# Fitting an antibody Fv to an acyl-CoA thioester hydrolase

An arginine on a β-strand sat between the heavy and light chains at this site, beside an acidic, glycine-containing loop. The target was an acyl-CoA thioester hydrolase from the Bacteroidota/Chlorobiota group, possibly one domain of it. However plausible they look, all structures and binding effects here were computed, not measured.

Target: MKSHETFVKVRYAETDQMGVVYHGNYPQYLEIARIDWLDSLGVSYKNMEEEGIMLPVFELNLKYHKPITFDENIRIETRLRELPNVKIIFDYIIFNETGEKVTSATSTLVFMDSKTRKPIRCPKYIHEKLEG

Starting Fv: VH: DVQLQESGPSLVKPSQTLSLTCSVTGDSITRRLWSWIRKFPGNRLEYMGYVMGNGVTYYNPSLKSRISITRDTSKNQYYLDLNSVTTEDTATYYCANDKGDYWGQGTLVTVSA VL: DIVLTQSPATLSVTPGNSVSLSCRASQSIDEELHWYQQKSHESPRLLIKYASMRESGIPSRFRGRGRGTRFRLSINSVETEDFGMYFCQQGDNAPYTFGGGTKLEIK

Predicted starting complex, target first:
């Protein structure tokens, strides 16, 4: 199963009064990484949505091991452990500039038909791209 | 398809600087994290450090600031400098990407008078 | 540094038999454990990432498992091309250290 690394520079707006990234802002890092991962396999989020397929978040789990600060370059390792059926599950690890693991996370998303608002299986064309 | 190739001297004298080049083809070095790893006689592997595509580096503390890893994005190359070498630095040196799915062929560097 | 201890150091096997190689981490590394094969005069070859994810082109007789501190690589029905060195590497925290290796040799 393929993995991908995304680089993000922490912005001032993401930090709190203590000078560290507020815990509620981490999901946006995961989203950047997930979209980048899909793009690397030729799966555009925008095109998928234009074709009537939505991918809403069902569940999100985060563990905060160490803080990250303004202007830090973080590296987000995103992987898909197994091919999806109705749900697609991403695992993430965020590393700081010194290569330390600072965050681990899992997100579960559901493939949905945008018109019926009902869950669907991963579309064949997407499934084939994920197979590699 | 990504390919990595090490180049540099095969023999370095003690107290000199070991300098190696990794040439990358098939991908831009700005997109990944690029590592140096060495294998000692006796099959012990040591992770030396990395450079990120944006120039940020990490060095294994065991190398006591003797190590420098740099890159040149216009040449699509990254480099290893290891200062003040001793015979204990004799090893096969590899460049590799962060995923470990692409490795260079390795270059044996002998440190000897 | 995270220390990876591989055992046994050497494993002698007759082709056709199955083997299991061990890698133990000094602290939890979740699933951030990768397995490499290295034959004489070759670069390391990535077999398995994230404890259990086989790389493309790796035969299904190679299987990895584990989480936390204990990891195993199994090779079912060893073939003659499988002999060589096997290393584990952790990707949890830099320096991304390697185990000492297991030599798989013909009995």

Binder residues carry H: (heavy) or L: (light), and unprefixed residues are the target's. Numbering is sequential along each chain. Each trial was compared with the parent sequence, the best design up to then.

## Around Arg75 and Phe7

With L:K49S+L:Y96F, predicted affinity fell sharply. L:Lys49 had hydrogen-bonded to Ser3, and L:Tyr96 to Arg75 and the Gly99 backbone. Phenylalanine lacks the hydroxyl and serine has little reach, so either loss could have mattered. The variant gave no reliable pose.

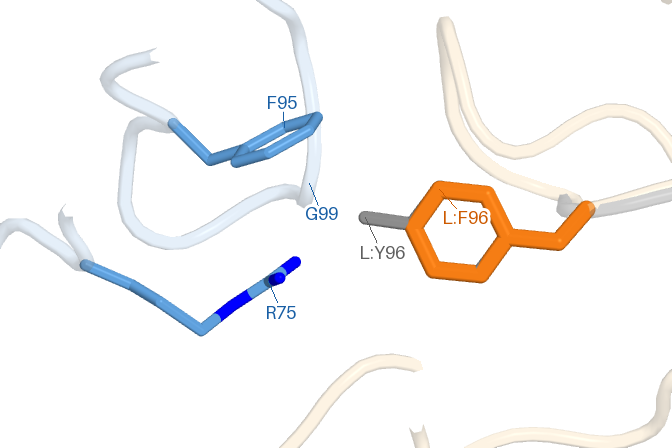
L:Y96F overlaid on the parent pose near Arg75, Phe95 and Gly99, with the old side chain gray, the new one orange and target residues blue. Dashes in these pictures mark polar contacts in a single prediction; the text goes by what most predictions agree on, which may be fewer bonds.

With H:M52W+L:D92N, the binder was expected to bind more tightly. H:Met52 had packed against Phe7, while tryptophan also covered Asn73, Ile74 and Arg75, suggesting that this strand surface suited a broad ring. L:Asn92 replaced a salt bridge to Lys101 with a hydrogen bond. Both edits were carried forward.

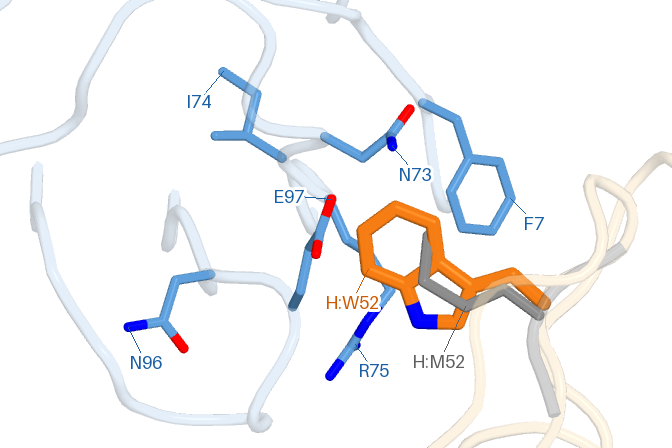
H:M52W beside Phe7, Asn73, Ile74 and Arg75.

## The charged residues of the site

Variant L:D30Q+L:E31Q behaved as a badly compromised binder in the model. L:Asp30 had formed a salt bridge with Lys101, and L:Glu31 with Arg79. No dependable pose emerged, plausibly because neutral amides could not replace that attraction.

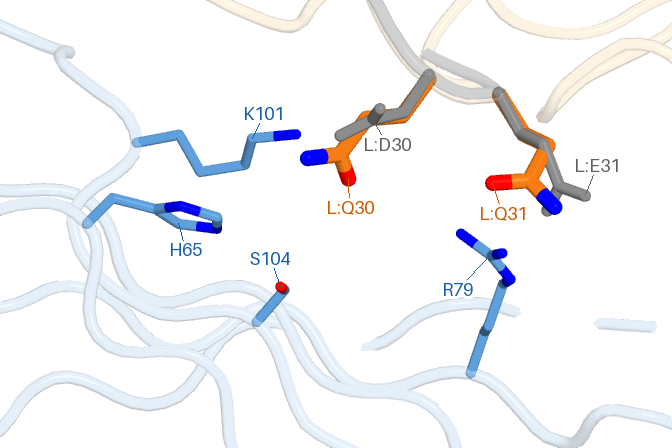
L:D30Q+L:E31Q overlaid on the parent pose near Arg79 and Lys101.

H:D98E+L:N93I probably made a much worse binder. H:Asp98 had lain against the like-charged Glu5, and glutamate kept that charge on a longer arm. L:Asn93 had packed on Glu100 and hydrogen-bonded to the Lys101 backbone, a bond isoleucine's side chain cannot make. Without a trustworthy pose, the cause stayed open.

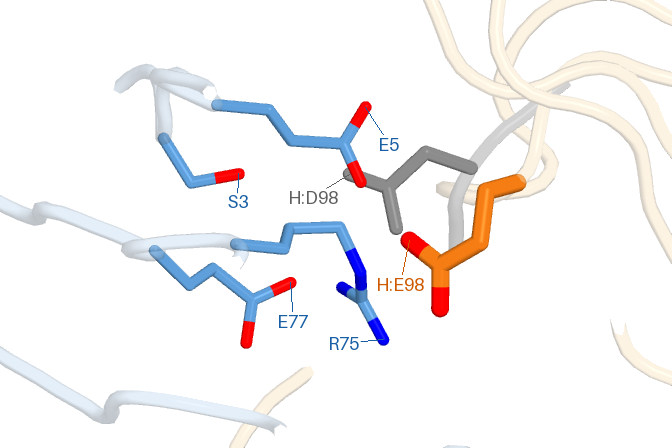
H:D98E overlaid on the parent pose near Glu5 and Arg75.

With H:N54R+H:D98N, computed affinity rose. H:Asn98 only grazed Glu5 and Arg75, but it removed the acid next to Glu5. H:Arg54 gave up a hydrogen bond to Asn73 and lay against Lys9, another positive charge. Relief of the acidic repulsion seemed the likelier benefit, though neither edit was tested alone. Both were carried forward.

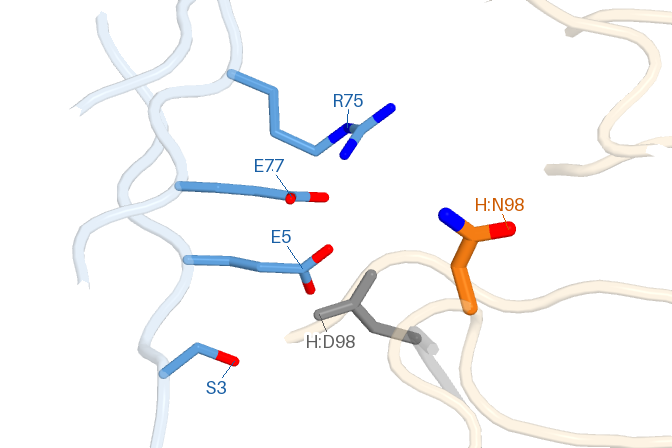
H:D98N near Glu5 and Arg75.

## The target's N-terminus and the heavy-chain rim

With H:K99N+L:R54K, the binder was expected to bind about as tightly. H:Lys99 had packed on Ser3 and bonded to its backbone, and asparagine still hydrogen-bonded to that residue. L:Arg54 had no steady contact, and lysine merely brushed Met1. The parent sequence stayed.

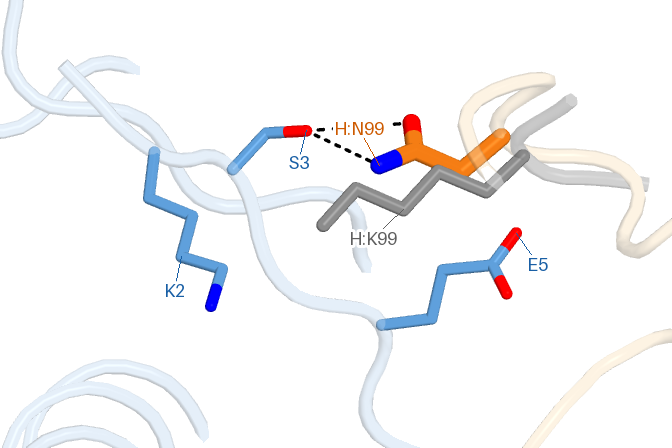
H:K99N beside Lys2, Ser3 and Glu5.

Variant H:R31Q+H:V56I was modelled as roughly equivalent to the parent sequence and was not kept. H:Gln31 skimmed Phe7 as arginine had. H:Ile56 packed on Asn73 and Glu97 just like valine, so its extra carbon apparently added little.

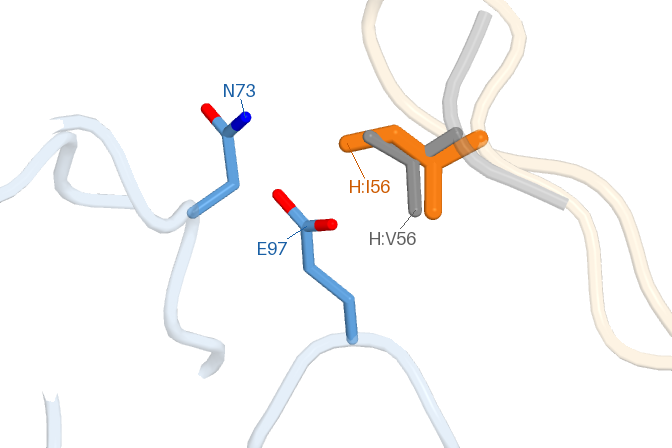
H:V56I against Asn73 and Glu97.

## Ile93 and the Glu97–Lys101 loop

L:E32L probably made a better binder. L:Glu32 had by then formed a salt bridge with Arg79, but it also sat near the acidic Glu77 and packed on the hydrophobic Ile93. Leucine kept that packing without the charge, which apparently outweighed the lost bridge. Next door, L:Glu31 gained packing on Arg79 and lost a salt bridge to Arg81. The edit was carried forward.

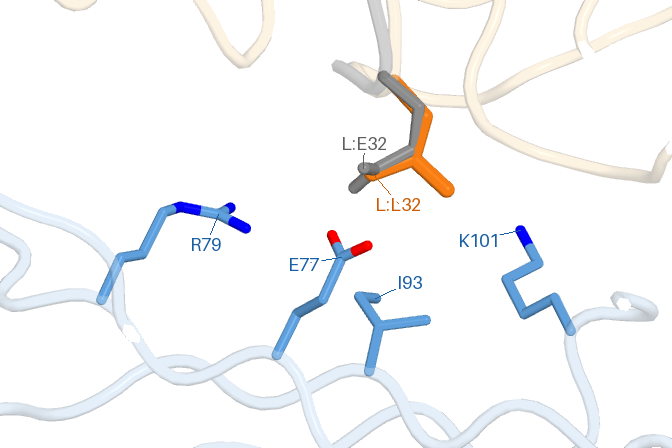
L:E32L among Glu77, Arg79, Ile93 and Lys101.

With L:N93S+L:A94N, predicted affinity dropped steeply. L:Ser93 lost asparagine's contacts with Glu100 and Lys101 and hardly reached Gly99. L:Ala94 had nestled against Gly99, backbone bonded to backbone, whereas asparagine bonded to the Thr98 backbone instead. H:Tyr50 also lost its bond to Gly99, H:Tyr58 its packing on Thr98, and L:Asn92 its backbone bond to Lys101, suggesting that the whole loop fitted less well.

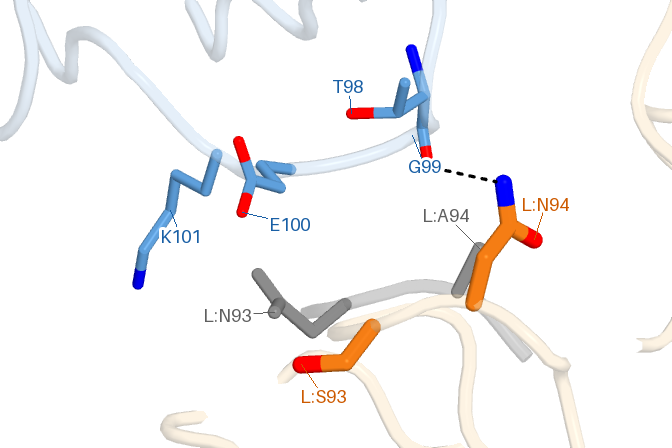
L:N93S+L:A94N along Thr98, Gly99, Glu100 and Lys101.

With H:T57S+L:A94S, the binder was expected to bind less tightly. H:Thr57 had only brushed Glu97, and serine made no steady contact. L:Ser94 still packed on Gly99 but lost the backbone bond. H:Tyr50 traded its bonds to the Glu97 and Gly99 backbone for contact with Arg75. Even a small polar addition may have disturbed this close fit, though the paired edit left that uncertain.

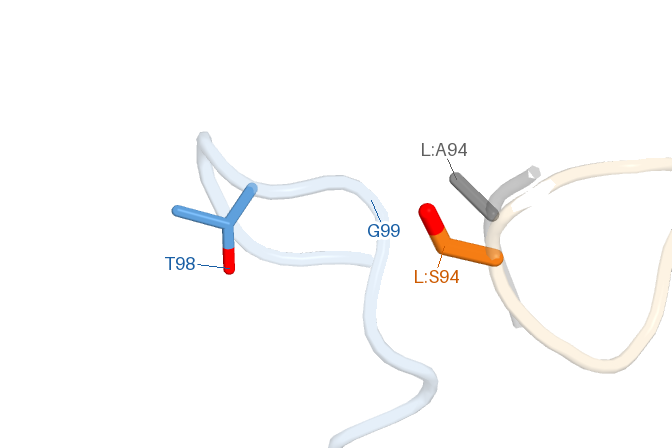
L:A94S beside Thr98 and Gly99.

Variant L:N92D behaved much like the parent sequence in the model and was not kept. Aspartate restored the salt bridge to Lys101 and kept the backbone bond, while L:Asn93 lost its own bond to that lysine. Because this reversion was neutral, H:Trp52 probably accounted for the earlier gain from H:M52W+L:D92N.

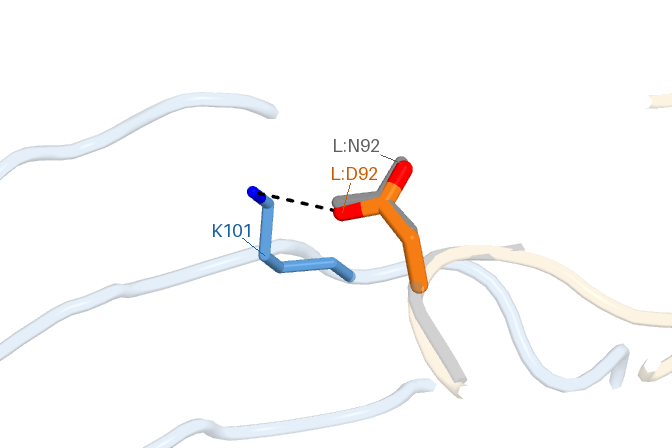
L:N92D beside Lys101.

## Glu77, Arg79 and the flanking contacts

L:Y50W+L:N93L probably made a far worse binder. L:Tyr50 had packed on Ser3 and Arg79 and hydrogen-bonded to Glu77. Tryptophan kept that bond and the Arg79 contact, but left Ser3 for Asp91 and Ile93. L:Leu93 still packed on Glu100, yet its backbone contact with Lys101 was gone, as was that of L:Asn92. The wider packing evidently did not make up for these losses.

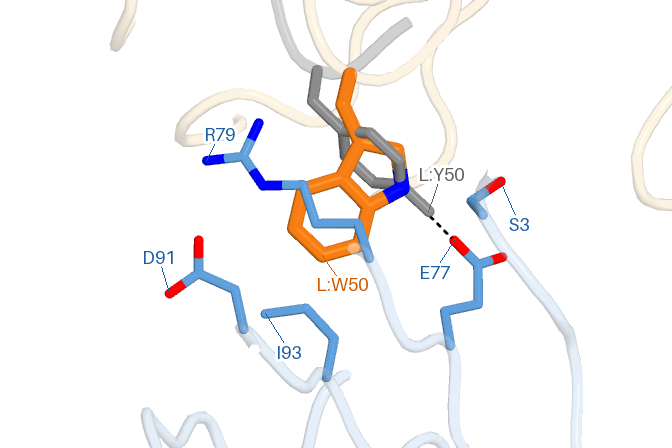
L:Y50W among Ser3, Glu77, Arg79, Asp91 and Ile93.

With H:Y58P+L:Y50N, computed affinity fell a long way. L:Asn50 kept the Glu77 bond but lost the ring's packing on Ser3 and Arg79. H:Pro58 still touched Thr98, although proline may have strained the backbone, and H:Val56 lost contact with Asn73. Either edit could have been responsible.

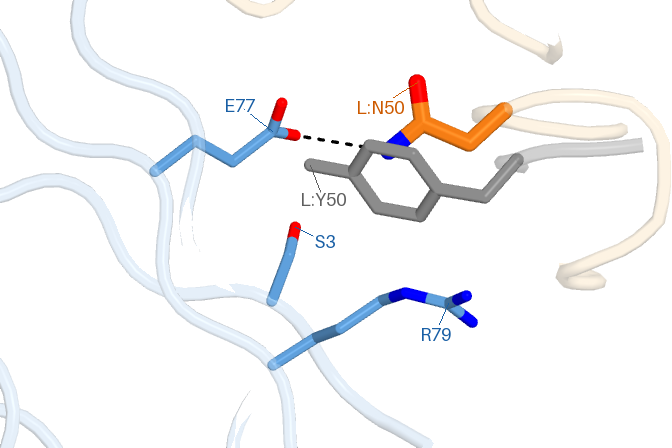
L:Y50N near Ser3, Glu77 and Arg79.

With H:W52P+L:Y50Q, the binder was expected to bind much less tightly. Proline barely reached Phe7, where tryptophan had also covered Asn73 and Ile74. L:Gln50 hydrogen-bonded to Arg79 but gave up Glu77 and the ring's packing. Removing an aromatic from each chain probably cost too much contact surface.

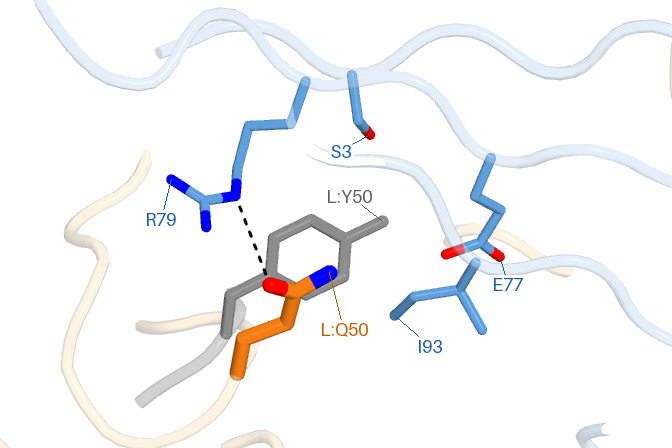
L:Y50Q near Ser3, Glu77, Arg79 and Ile93.

## The whole interface

The best design was H:M52W+H:N54R+H:D98N+L:E32L+L:D92N. It was predicted to bind far better than the start, with a confidently modelled interface.

Final Fv: VH: DVQLQESGPSLVKPSQTLSLTCSVTGDSITRRLWSWIRKFPGNRLEYMGYVWGRGVTYYNPSLKSRISITRDTSKNQYYLDLNSVTTEDTATYYCANNKGDYWGQGTLVTVSA VL: DIVLTQSPATLSVTPGNSVSLSCRASQSIDELLHWYQQKSHESPRLLIKYASMRESGIPSRFRGRGRGTRFRLSINSVETEDFGMYFCQQGNNAPYTFGGGTKLEIK

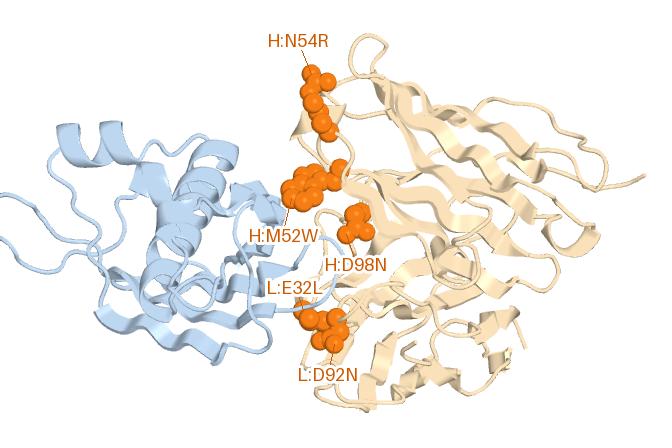
The final complex, with the target pale blue, the binder pale orange and the changed side chains as orange spheres.

The predictions favored a broad aromatic at H:52 over Phe7, Asn73 and Ile74, leucine at L:32 against Ile93, and a neutral amide at H:98 near Glu5. They also favored keeping the acids L:Asp30 and L:Glu31 opposite Lys101 and Arg79, and L:Tyr50 across Ser3, Glu77 and Arg79. The Glu97–Lys101 loop was held largely through its backbone, by H:Tyr50, L:Asn93, the small L:Ala94 and L:Tyr96, which also bonded to Arg75. Similar side chains were tolerated at H:56 and L:92, as was asparagine at H:99.

Most of this evidence came from paired edits. With that caveat, the predictions argued against acids near Glu5 or Glu77, against replacing the interface aromatics with smaller residues, and against changes that loosen the backbone hydrogen bonds to the Gly99 loop.